The binder, a nanobody, covered a largely helical surface and the adjoining loops of the Na+-translocating membrane potential-generating system MpsC domain-containing protein from Bacillus sp. SJS. This surface offered hydrophobic side chains, charged neighbours and accessible backbone groups. All structures and binding effects described here, however plausible, were computed rather than measured.

Target sequence: MLFFYRGDRMSKGEMEDIISRLITKWEKEYLGRGPLQVKTSILDHAVLVVLKGVLTPAEQKISETESGLLSVKKIRAELVESGADELKQIVSSATGMEIMSFHTDISTRTGERVMVFLMG

Starting nanobody: QVQLQESGGGLVQAGGSLRLSCAASGSTSGIFRMDWDRQAPGKQRELVATILNGNYTLYADSVKGRFTISRDNAKNTVYLQMNSLKPEDTAVYYCNAKVNRGGLDVDSYWGQGTQVTVSS

Numbering is sequential along each chain, not by an antibody scheme. Residues belong to the binder unless marked as the target's.

## Step 1: K98R

K98 in CDR3 only grazed target E14. With arginine there, the design ranked about the same as the start, which remained the current lead. R98 formed a salt bridge with target E14, but Y109 lost contact with target Y5, possibly offsetting the gain.

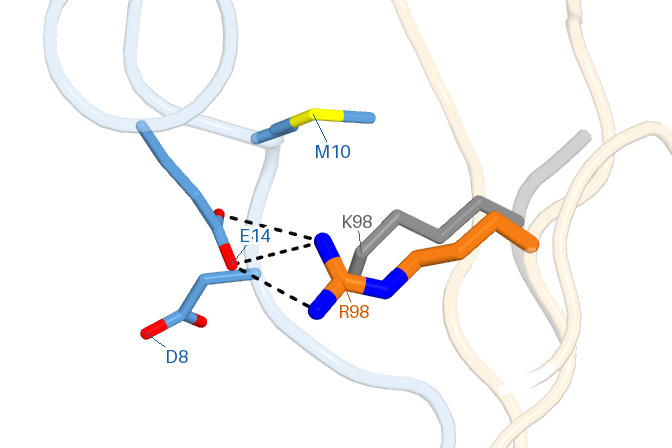
K98R near target D8, M10 and E14, with the old side chain gray, the new one orange and target residues blue. The close-ups each come from a single predicted structure, whose polar contacts are dashed; only those that persist from model to model count as bonds in the text.

## Step 2: Y56N

Y56 in CDR2 lay against target L22, Q89, I90 and S93. Asparagine ranked worse and was dropped. N56 reached only target L22, suggesting that a small polar side chain could not replace the ring's broad coverage, despite added packing by L52 and N100.

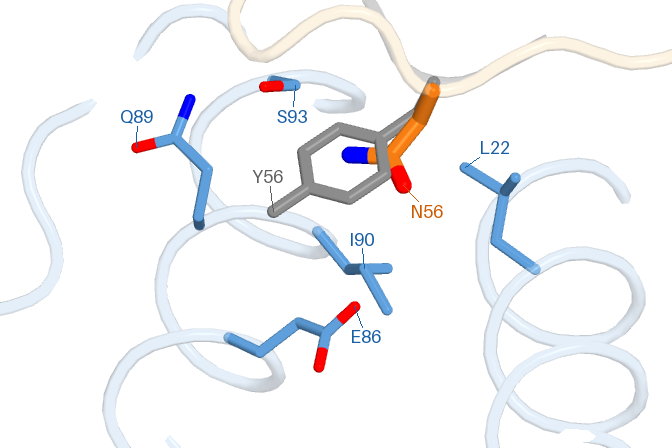
Y56N beside target L22, Q89, I90 and S93.

## Step 3: N100R

N100 in CDR3 hydrogen-bonded to the backbone of target T95. The substitution was expected to help and entered the current lead. R100 bonded to the backbone of target A94 and T95 and rested against target T95 and G96. Arginine's reach and hydrogen-bond donors probably suited this helix end. R101 also escaped a like-charge approach to target R9, while F32 and L104 lost some packing.

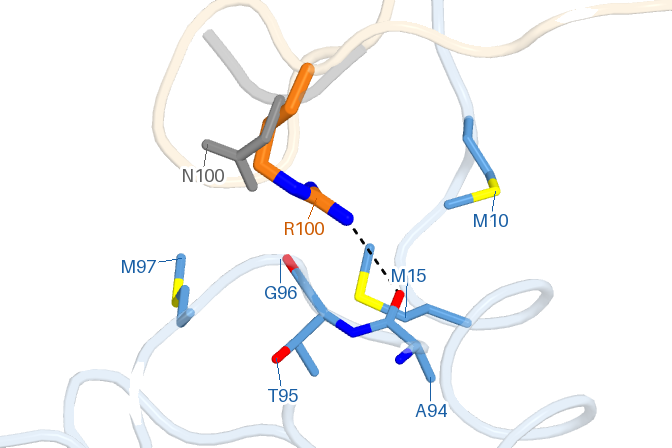
N100R with target A94, T95 and G96.

## Step 4: F32N/R100K

In the current lead, F32 in CDR1 touched target M10, and R100 engaged target A94, T95 and G96. The pair left the ranking essentially unchanged and was not kept. N32 skimmed the helix end, while K100 bonded to the backbone of target G96. L104 gained contact with target T95 and D105 lost its salt bridge to target R9, so gains and losses may have balanced.

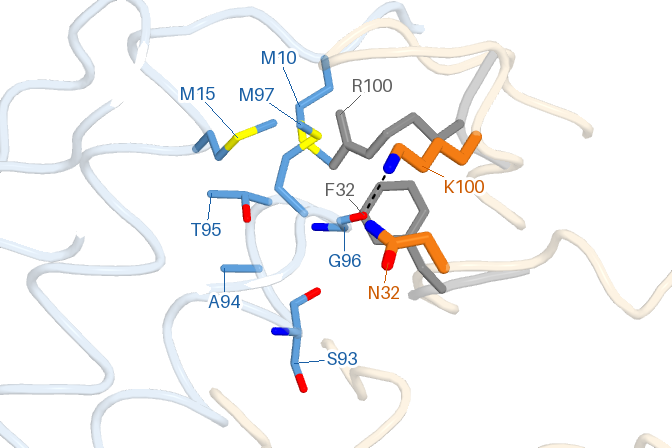
F32N/R100K near target M10, S93, A94 and G96.

## Step 5: S108M

S108 in CDR3 made glancing contact with target G7 and D8. Methionine was expected neither to help nor to hurt, so serine stayed. M108 leaned on target D8, a charged residue that presumably offered little to a hydrophobic partner, and R101 again approached target R9.

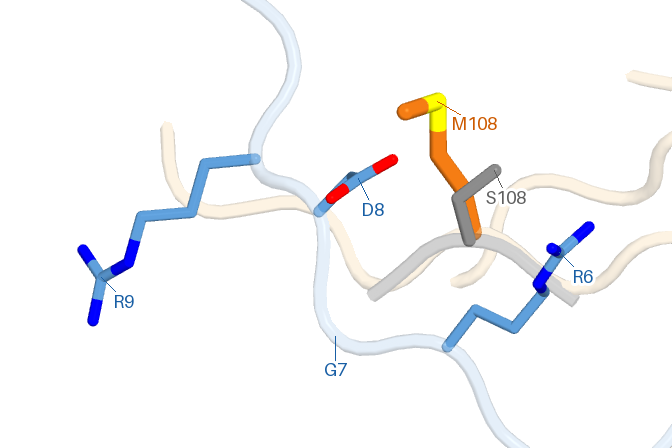
S108M beside target G7, D8 and R9.

## Step 6: F32W/R101K

F32 rested on target M10, whereas R101 in CDR3 scarcely reached target D8. This variant ranked worse and was set aside. W32 contacted target M10, S93 and A94, and K101 had no stable partner. These contacts did not explain the decline, and neither substitution was tested alone.

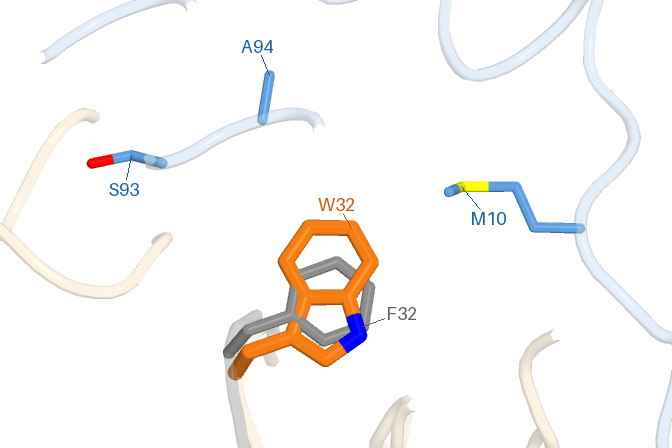
F32W with target M10, S93 and A94.

## Step 7: R33V/D105E

R33 in CDR1 brushed target M10 and I18, and D105 in CDR3 formed a salt bridge with target R9. Together the substitutions were expected to hurt, and neither was retained. E105 preserved the bridge, but V33 made no lasting contact and F32 left target M10. Valine may have been too short, although its effect was not isolated.

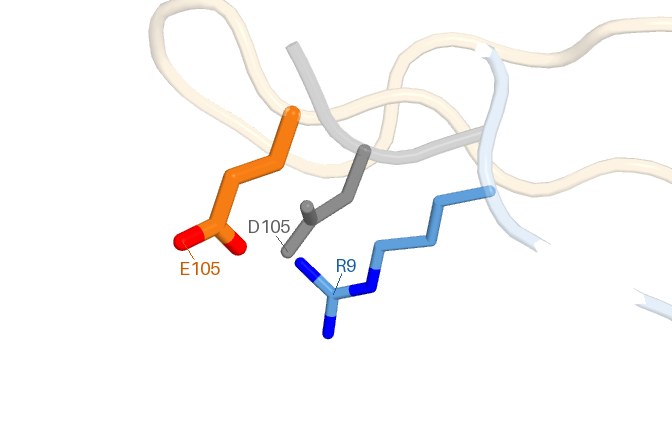
D105E beside target R9.

## Step 8: Y56V

Y56 covered target L22, Q89, I90 and S93 and, in the current lead, also hydrogen-bonded to target Q89. Valine ranked far worse and was rejected. V56 touched only target L22, the binder shifted, and T57 and Y59 lost hydrogen bonds to target K25 and R21, respectively. As with asparagine, a smaller residue seemed unable to span the two helices.

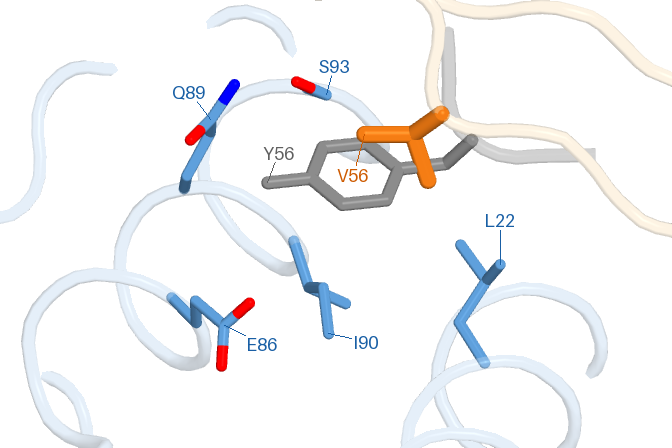
Y56V among target L22, Q89, I90 and S93.

## Step 9: L58G

L58 in CDR2 sat against target I18, R21 and L22. Removing its side chain was expected to hurt greatly, so leucine stayed. The variant could not be placed reliably on the target. Lost hydrophobic packing and greater backbone flexibility were both plausible causes.

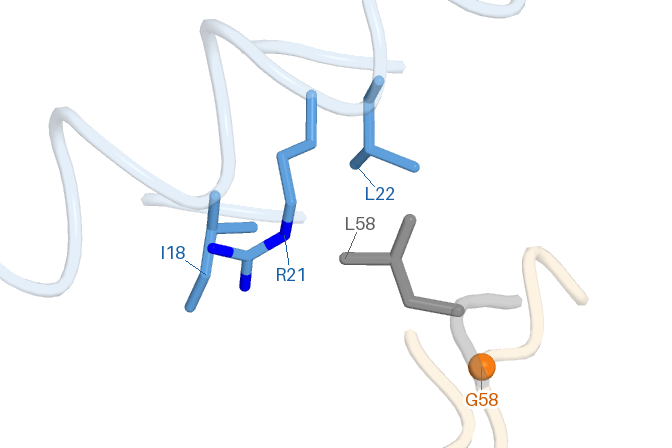
L58G with target I18, R21 and L22.

## Step 10: Y56E/D107P

Y56 spanned target L22, Q89, I90 and S93, while D107 in CDR3 lightly touched target G7 and D8. The combination ranked far worse and was discarded. Its binding geometry was too uncertain to assign contacts. Losing the ring fitted the earlier results at position 56, but proline could also have distorted CDR3.

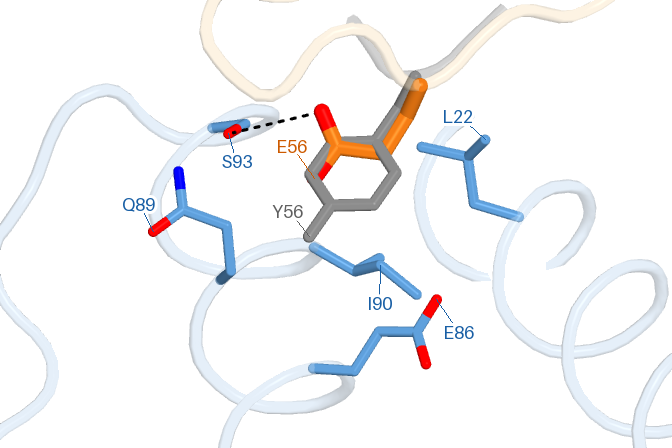
Y56E near target L22, E86, Q89 and I90.

## Step 11: F32L

F32 lay against target M10. Leucine ranked better and joined N100R in the current lead. L32 contacted target G96, and the binder shifted, bringing L104 onto target T95 and M119. R100 gained a bond to the backbone of target G96 and lost that to target T95, while N53 and Y59 also lost hydrogen bonds. The smaller hydrophobic residue may have let CDR3 settle more favorably.

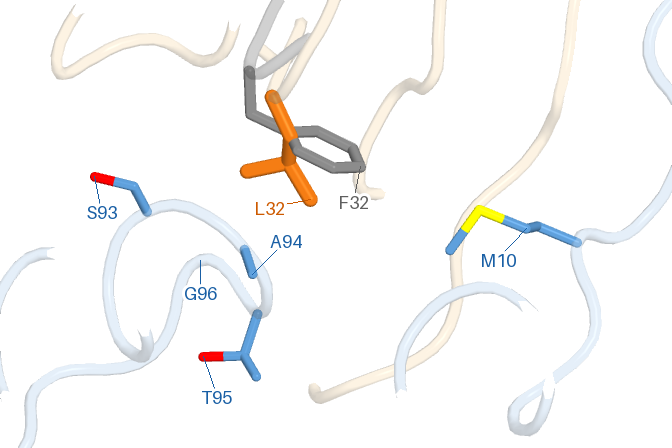
F32L with target M10, T95 and G96.

## Step 12: L52F

L52 in CDR2 nestled among target L22, S93 and A94. Phenylalanine was expected to hurt substantially and was not adopted. F52 kept those contacts and added target I18, but R33 lost target I18, Y56 lost target L22 and K98 lost target M10. Although Y56 gained a hydrogen bond to target Q89, the new ring apparently disturbed its neighbours' packing.

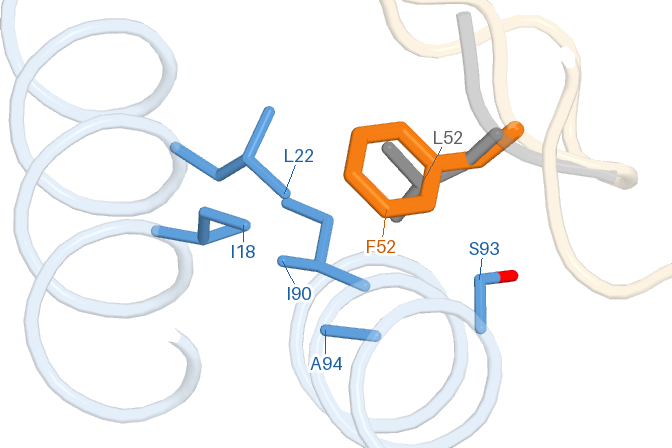
L52F among target I18, L22, S93 and A94.

## Step 13: S108T

S108 now shared a backbone-to-backbone hydrogen bond with target D8. Threonine ranked about level with the current lead and was not carried forward. T108 made the same bond, consistent with an interaction that depended little on the side chain.

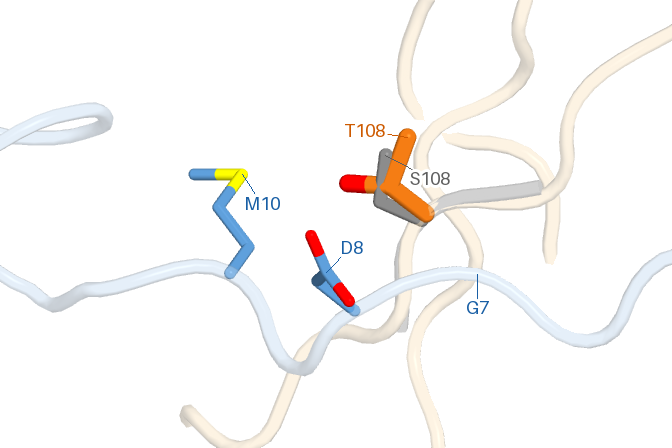
S108T beside target G7, D8 and M10.

## Step 14: L52I

L52 contacted target L22, S93 and A94. Its isomer ranked worse, leaving leucine in place. I52 retained only target S93. Taken with the phenylalanine result, this suggested that the site required leucine's shape as well as its hydrophobicity.

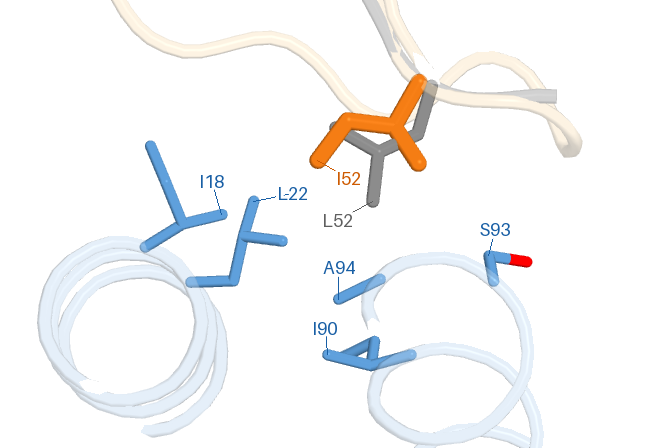
L52I with target L22, S93 and A94.

## Step 15: R33M/K98R

R33 and K98 both formed salt bridges with target E14 and touched target I18 and M10, respectively. The double substitution ranked better and became the current lead. M33 lay across target M10 and I18, while R98 kept both of lysine's interactions. One positive partner for target E14 may have sufficed, freeing position 33 for hydrophobic packing. K98R alone had been neutral, but in a different background, so the credit could not be divided.

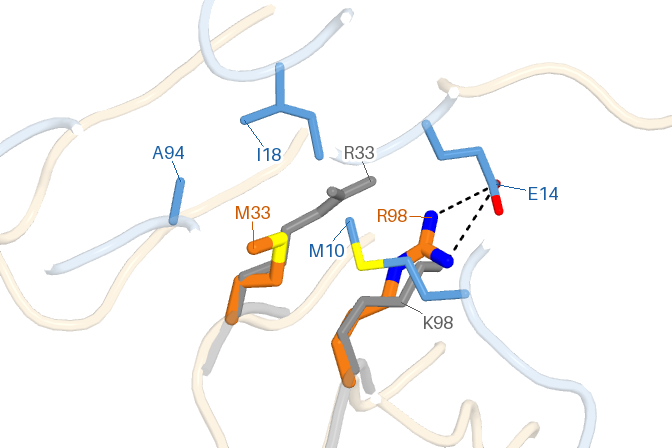
R33M/K98R near target M10, E14 and I18.

## Step 16: R100H/L104Q

R100 rested on target G96 and bonded to its backbone, while L104 in CDR3 contacted target T95 and M119. The pair was expected to hurt severely and was rejected. H100 preserved the contacts with target G96, whereas Q104 touched target M97 and bonded to the backbone of target L43. CDR3 gained other contacts, but Y56 lost target L22 and S93. Disrupted packing at positions 56 and 104 probably outweighed the gains, though neither substitution could be blamed alone.

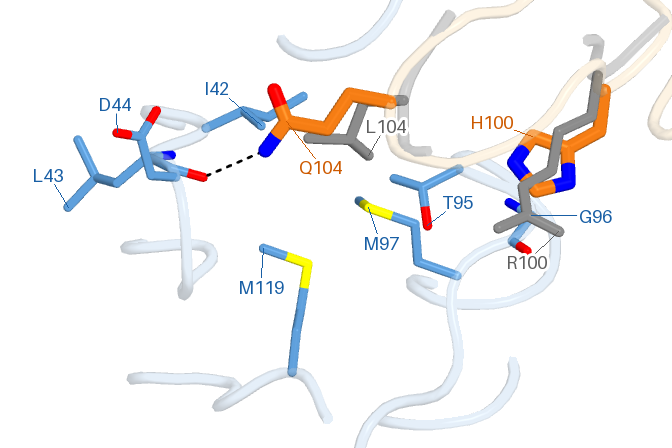
R100H/L104Q with target L43, T95, G96, M97 and M119.

## Final design and target preferences

The best design carried F32L/R33M/K98R/N100R. It ranked far better than the start, and its interface was predicted with confidence.

Final nanobody: QVQLQESGGGLVQAGGSLRLSCAASGSTSGILMMDWDRQAPGKQRELVATILNGNYTLYADSVKGRFTISRDNAKNTVYLQMNSLKPEDTAVYYCNARVRRGGLDVDSYWGQGTQVTVSS

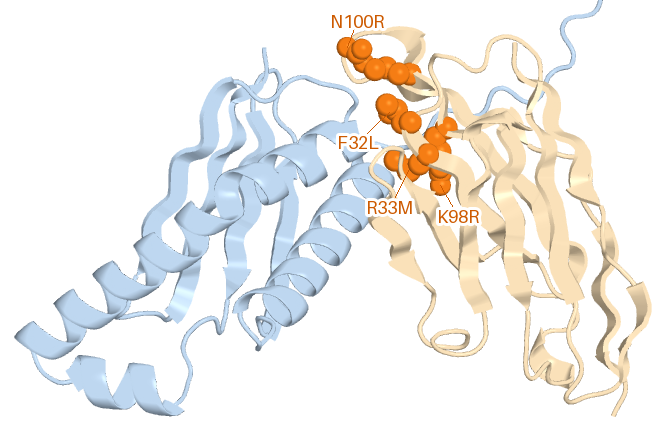
The final complex, with the target pale blue, the binder pale orange and side chains that differ from the start as orange spheres.

The predictions favored a hydrophobic CDR2 core on the target helices: tyrosine at 56 spanning target L22, Q89, I90 and S93, leucine at 58 on target I18, R21 and L22, and leucine at 52 on target L22, S93 and A94. Around it, they favored leucine at 32 and a long hydrogen-bond donor, arginine, at 100 near target G96. Methionine at 33 on target M10 and I18 was favored together with arginine at 98 facing target E14. L104 supplied packing against target T95 and M119, while V106 and S108 bonded backbone to backbone with target M10 and D8. Position 108 tolerated both alternatives tried.

The predictions disfavored smaller residues at 56, glycine at 58, and phenylalanine or isoleucine at 52, as well as the pairs F32W/R101K, R33V/D105E and R100H/L104Q. Extra contacts were not expected to help when they came at the cost of the existing packing on the helices.